# Variants of a minibinder against a Fulvivirga response regulator

The target was a two-component response regulator from Fulvivirga.

Target sequence: MLVDDNEIDIFINQKILEFNRFAKKLLTFNSGRTALDYLGSSALEDLPEVIFLDLNMPVIDGFRFLYEFSKFPEKIKKKSSIVILTSSDNLRDKEKVKVNVDVIQFLSKPLNDQKVDKIRMMLQKV

Starting binder sequence: SKRETWQDIRELKMQAQKLRNQFMRIARDPADFREYRRLVREFEALVNKLERMLRNNEGTEKDILDTMMAILQVLLNILELVLRIKKALQ

Predicted complex (target, then binder):
Amino acid sequence: MLVDDNEIDIFINQKILEFNRFAKKLLTFNSGRTALDYLGSSALEDLPEVIFLDLNMPVIDGFRFLYEFSKFPEKIKKKSSIVILTSSDNLRDKEKVKVNVDVIQFLSKPLNDQKVDKIRMMLQKV
Amino acid sequence: SKRETWQDIRELKMQAQKLRNQFMRIARDPADFREYRRLVREFEALVNKLERMLRNNEGTEKDILDTMMAILQVLLNILELVLRIKKALQ
């Protein structure tokens, strides 16, 4: 799942994930609200294994998204690992998300082959 | 497939046009116009290379993917230029 308010960023990162054959099914959302609504209303089998989340979104930013996600039932939270993907490699933002148990990695935009491989390996441990 | 790659080229060109429209609305600094023109020339050169590879049945599947990844990187550089200009206007 990609969550980013910028349609061009979504397009670029979607193509990178497709070319790397990262996922069989890729969902894209241009707002945190619609992504949270999907996560809260979908069957467990339709939930993503990975959420690439932008921190800088209008209305619901990435930090608010993480808060709302933390309030989901544990069975939903267990299905999805969150990767922060943002244009701002701000050390303060990195420290804020580092304590979040749902976040497995903090990455700058764009994705590339090395970043995708790193995430793939983290998800396939054991 | 060759058909899917031609579709990807059309989508890449559409995104470049969206970025051109955004840039033209907000850019005023001559230095930003120079950087934009440099990036567009690089984009066009890479797209032309990819189109030649498809028309002439040249290059491996890896050569095609590497060229497409390079085009995506140039699009990102154009987007970052547009976003930097927008931030400076705030």
């Amino acid at each position: 799942m990609l969550v980013d308010d910028n349609e061009i960023d979504i397009f670029i990162n979607q193509k990178i994930l497709e070319f790397n054959r990262f996922a069989k099914k890729l969902l894209t959302f241009n707002s945190g609200r619609t992504a949270l609504d999907y996560l809260g209303s979908s069957a467990l089998e339709d939930l993503p294994e990975v959420i690439f989340l932008d921190l800088n979104m209008p209305v619901i930013d990435g930090f608010r998204f993480l808060y709302e996600f933390s309030k989901f039932p544990e069975k939903i939270k267990k299905k999805s690992s969150i990767v922060i993907l943002t244009s701002s490699d701000n050390l303060r933002d990195k420290e804020k998300v580092k304590v979040n148990v749902d976040v497995i990695q903090f990455l700058s935009k764009p994705l590339n082959d090395q970043k995708v491989d790193k995430i793939r390996m983290m998800l396939q441990k054991v | 497939s060759k058909r899917e790659t031609w579709q990807d080229i059309r989508e890449l060109k559409m995104q470049a046009q969206k970025l051109r429209n955004q840039f033209m609305r907000i850019a005023r600094d001559p230095a930003d116009f120079r950087e934009y023109r440099r990036l567009v020339r690089e984009f066009e050169a890479l797209v032309n290379k990819l189109e030649r590879m498809l028309r002439n049945n040249e290059g491996t599947e890896k050569d095609i993917l590497d060229t497409m990844m390079a085009i995506l990187q140039v699009l990102l550089n154009i987007l970052e230029l547009v976003l930097r200009i927008k931030k400076a206007l705030q």

All structures and binding changes were computed predictions, not laboratory measurements.

(1) The edit p.Leu76His replaced a leucine in binder helix 3 that lay against target Ile12 and Pro110. The predicted change in binding was a large increase, and this variant became the working design. His76 touched target loop residues Lys109 and Pro110, where a polar ring may fit better. Elsewhere, binder Asp8 reached target Phe19, and binder Met69 reached target Asn112.

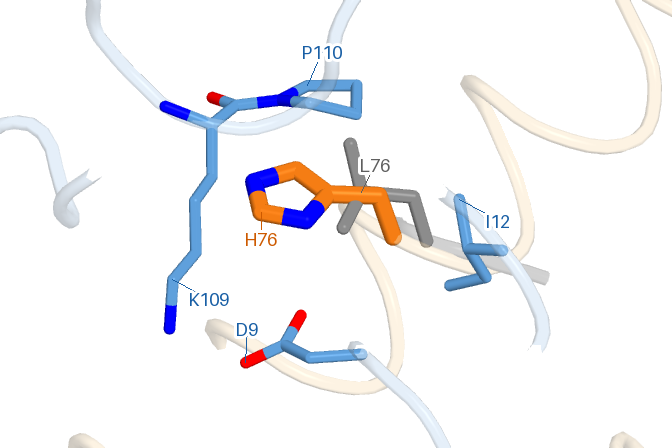
The p.Leu76His edit, old side chain gray and new orange, with target Asp9, Ile12, Lys109 and Pro110 in blue. These views use one predicted model apiece and draw its polar contacts as dashes; some don't hold up in repeat predictions, and the text doesn't count them.

(2) In helix 3, p.Leu65Gly removed a side chain resting on target Phe19. The prediction marked it as probably a worse binder than the working design. Gly65 held no stable contact, and binder Met69 left target Asn112. Lost hydrophobic cover and glycine's low helix propensity may both have contributed.

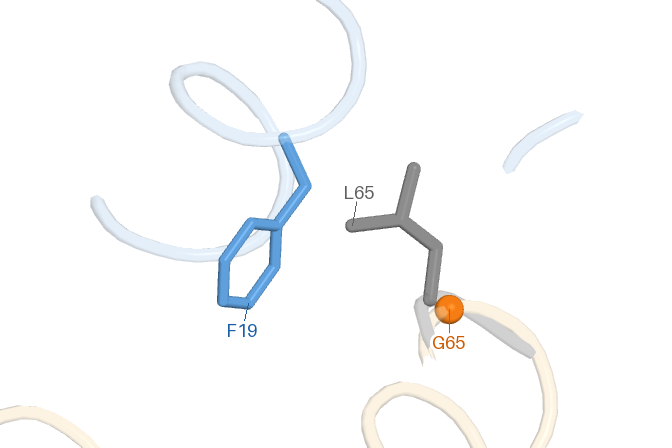
The p.Leu65Gly edit beside target Phe19.

(3) In helix 1, p.Gln15His replaced a glutamine touching target Phe11. Predicted binding came out about equal to that of the working design, which was retained. His15 added target Glu7 and Ile8, but the salt bridge from binder Glu11 to target Lys15 disappeared, possibly offsetting the gain.

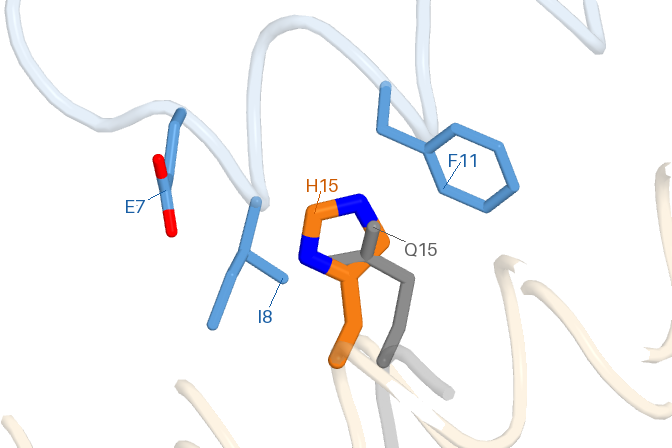
The p.Gln15His edit with target Glu7, Ile8 and Phe11.

(4) The edit p.Met68Phe changed a helix 3 methionine lying against target Phe19. In this variant, the modelled association was much weaker than in the working design. Phe68 still touched Phe19, but binder Asp8, Met69 and Leu72 no longer did, suggesting that the rigid ring disturbed its neighbours' packing.

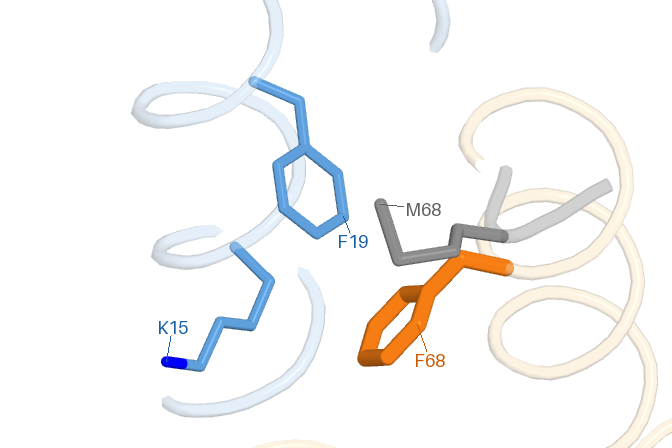
The p.Met68Phe edit with target Lys15 and Phe19.

(5) The edit p.Leu72Ile altered a helix 3 residue nestled among target Ile12, Lys15, Ile16 and Phe19. The swap gave a far weaker predicted binder than the working design. Ile72 lost Lys15, and binder Gln73 lost target Pro110. Since the two side chains are isomers, branching next to the backbone was the likely problem.

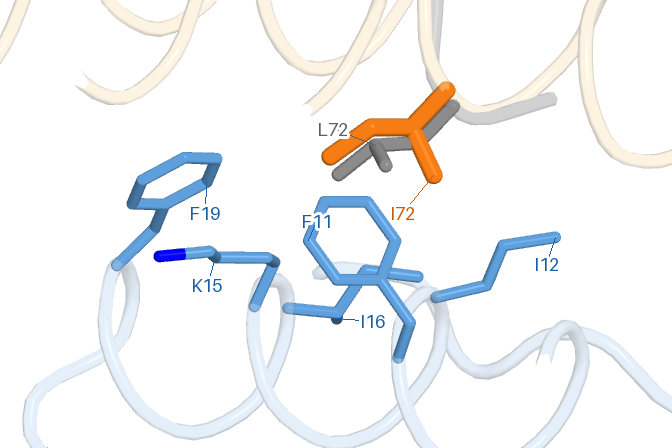
The p.Leu72Ile edit among target Phe11, Ile12, Lys15, Ile16 and Phe19.

(6) In helix 3, p.Gln73Ile replaced a glutamine touching target Pro110. The computed change in binding was negligible, and the edit was not kept. Ile73 made no persistent contact, so the glutamine's contact appeared dispensable.

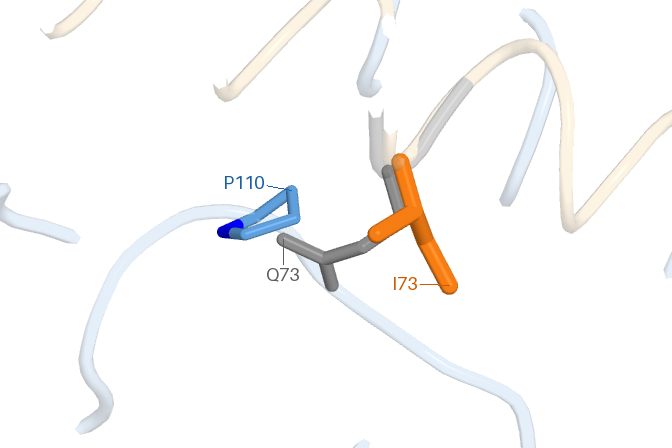
The p.Gln73Ile edit near target Pro110.

(7) The edit p.Leu12Phe enlarged a helix 1 residue that leaned on target Phe11. It was predicted to be a better binder and became the working design. Phe12 spanned target Phe11 and Phe19, and binder Leu72 also reached Phe11. The ring probably filled the space between these aromatic residues more completely.

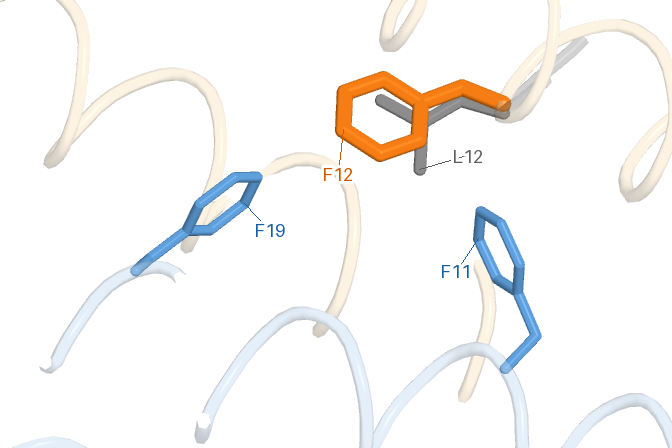
The p.Leu12Phe edit with target Phe11 and Phe19.

(8) The edit p.His76Met replaced the histidine against target Lys109 and Pro110. Modelled binding came out weaker than for the working design, so His76 stayed. Met76 kept both contacts and added target Ile12, while binder Leu72 lost target Phe11. Histidine's advantage over both leucine and methionine thus seemed to lie in its shape or polarity, beyond simply reaching Lys109.

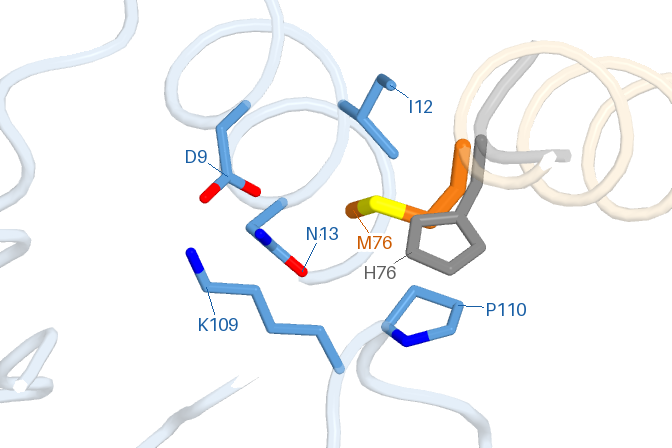
The p.His76Met edit with target Asp9, Ile12, Asn13, Lys109 and Pro110.

(9) The edit p.Met68Phe, now alongside binder Phe12, again replaced the methionine on target Phe19. This variant's predicted hold on the target was far weaker than the working design's. Phe68 retained that contact, but binder Leu65 lost it and binder Leu72 lost target Phe11. Both backgrounds suggested that this site needed methionine's slimmer, flexible chain.

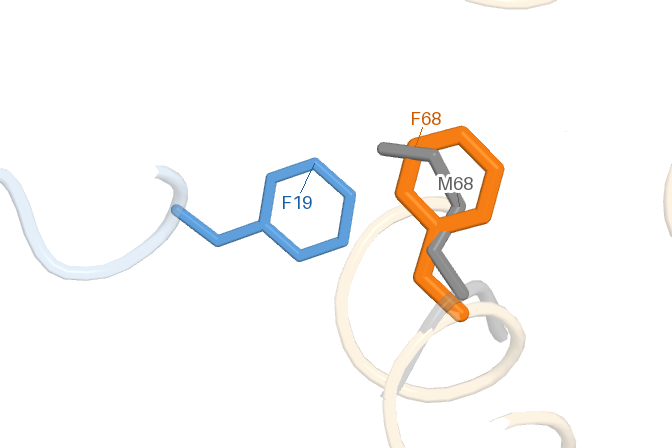
The p.Met68Phe edit beside target Phe19.

(10) In helix 3, p.Leu83Met changed a leucine that only grazed target Asn6. The variant was expected to bind just like the working design and was not adopted. Met83 also merely brushed Asn6, so a second nonpolar chain apparently offered nothing new.

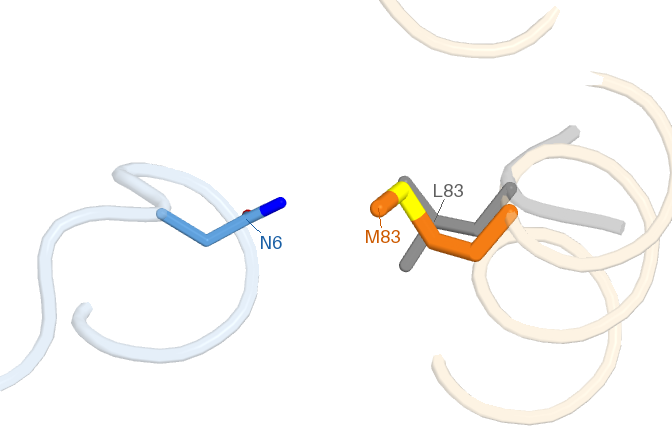
The p.Leu83Met edit near target Asn6.

(11) The edit p.Leu75Lys replaced a helix 3 leucine in contact with target Ile12. It produced a much weaker predicted binder than the working design. The complex could not be modelled reliably, leaving the contacts of Lys75 unknown. The cost of burying a charge against a hydrophobic surface was a plausible cause.

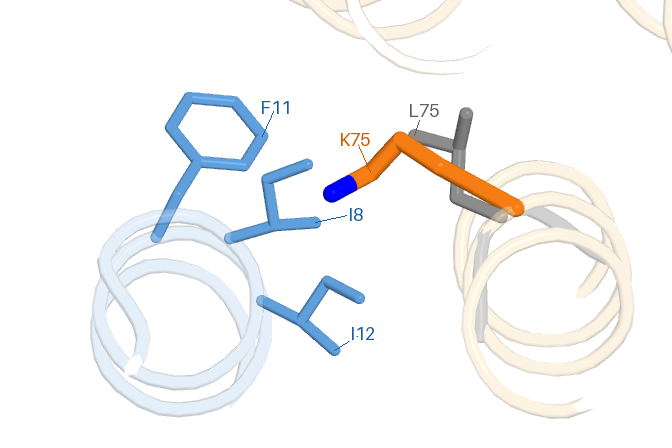
The p.Leu75Lys variant overlaid on the earlier design's pose, with target Ile8, Phe11 and Ile12.

(12) The edit p.Leu83Lys replaced the leucine in marginal contact with target Asn6. The predicted change in binding was an increase, and the variant became the working design. Lys83 formed a salt bridge with target Asp9, which presumably outweighed repulsion from nearby target Lys109 and which methionine could not supply. Binder Glu80 gained a hydrogen bond to target Ser87, although it also approached the like-charged Asp9.

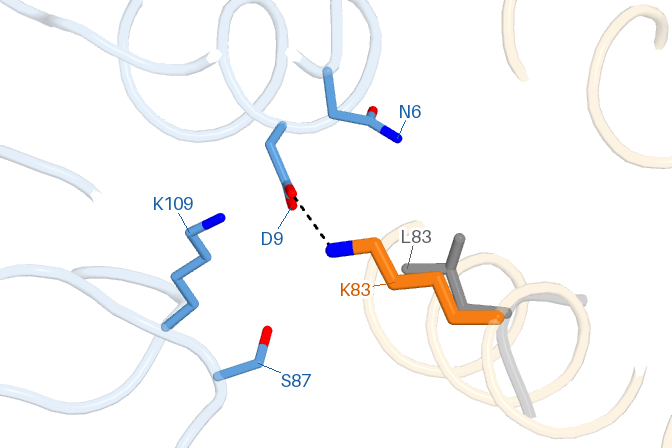
The p.Leu83Lys edit with target Asn6, Asp9, Ser87 and Lys109.

(13) The edit p.Gln15Leu changed the glutamine on target Phe11. The prediction indicated a probably poorer binder than the working design. Leu15 added target Ile8, but binder Leu72, Leu75 and Leu79 lost target Phe11, Ile12 and Asn6, respectively. Unlike the polar histidine, leucine here may have unsettled the seating of helix 3.

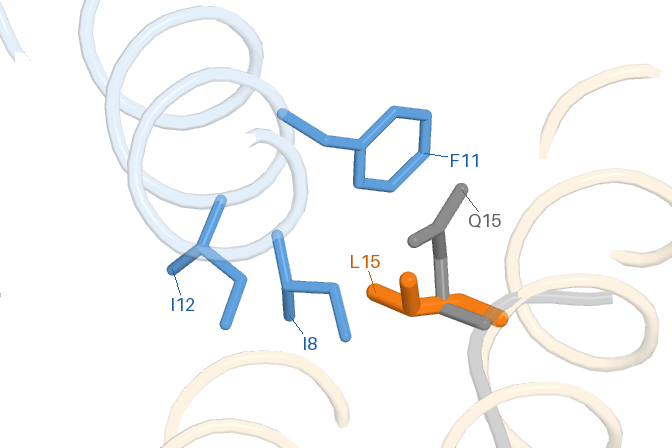
The p.Gln15Leu edit with target Ile8, Phe11 and Ile12.

(14) In helix 1, p.Gln22Tyr replaced a glutamine that just reached target Ile8. Computed binding came out roughly level with the working design, which stood unchanged. Tyr22 lay against Ile8 and hydrogen-bonded to target Glu7, which also formed a salt bridge with binder Lys18. These added contacts did not explain the neutral result.

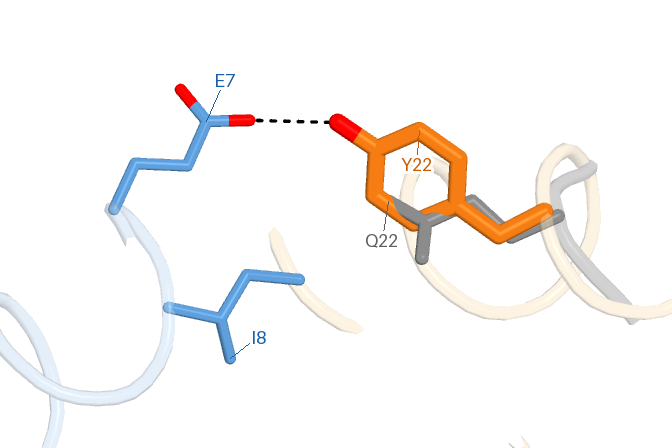
The p.Gln22Tyr edit with target Glu7 and Ile8.

(15) The edit p.Glu11Gln neutralised a helix 1 residue that touched target Phe11 and formed a salt bridge with target Lys15. The modelled association was about as strong as in the working design, and Glu11 was retained. Gln11 kept the packing and hydrogen-bonded to Lys15, while binder Lys18 paired with target Glu7, perhaps compensating for the lost bridge.

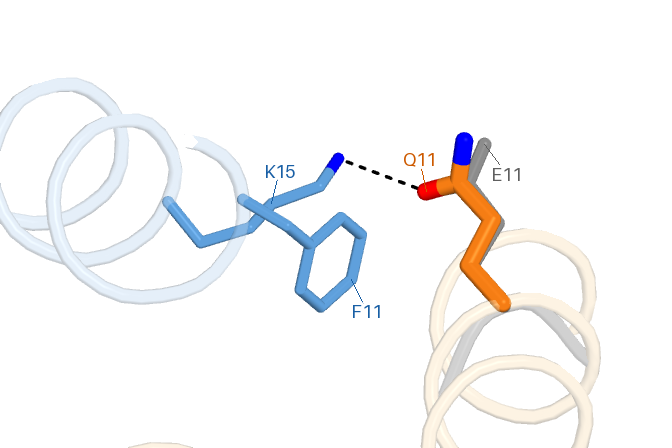
The p.Glu11Gln edit with target Phe11 and Lys15.

(16) In helix 1, p.Leu19Val shortened a residue resting on target Ile8. The variant was predicted to bind much like the working design and was not carried forward. Val19 still reached Ile8, which apparently sufficed, although binder Leu79 lost target Asn6.

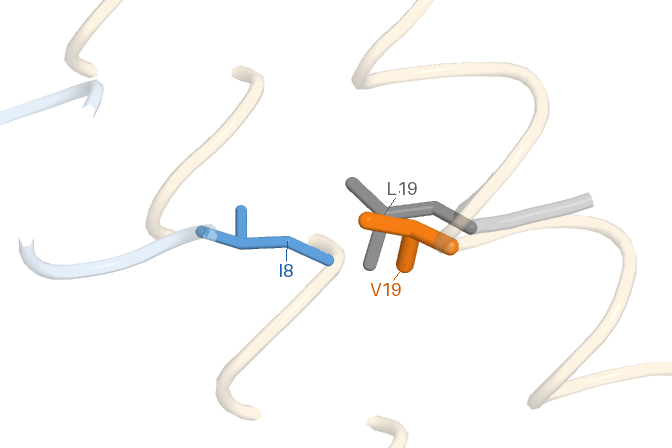
The p.Leu19Val edit beside target Ile8.

The best design overall was p.Leu12Phe/p.Leu76His/p.Leu83Lys. It was predicted to bind far better than the starting design, with a confidently modelled interface.

Final binder sequence: SKRETWQDIREFKMQAQKLRNQFMRIARDPADFREYRRLVREFEALVNKLERMLRNNEGTEKDILDTMMAILQVLHNILELVKRIKKALQ

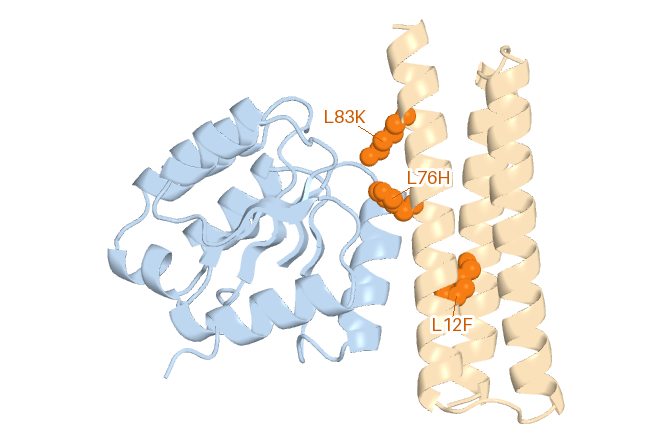
The final complex, target pale blue and binder pale orange, with side chains that differ from the start as orange spheres.

The predictions favored a binder that covered the hydrophobic helical face formed by target Ile8, Phe11, Ile12, Ile16 and Phe19. Binder Leu65, Met68, Leu72 and Leu75 appeared to carry this core, helped by an aromatic residue at position 12. Beside the core, they favored histidine at binder position 76, against target Lys109 and Pro110, and lysine at position 83, opposite target Asp9. Binder position 15 did best with polar glutamine or histidine, while positions 11, 19, 22 and 73 each tolerated the one substitution tried.

The predictions disfavored glycine at binder position 65, phenylalanine at 68, β-branched isoleucine at 72, lysine at 75, leucine at 15, and leucine or methionine at 76. Extra contacts alone did not ensure better predicted binding, particularly when the surrounding packing was disturbed.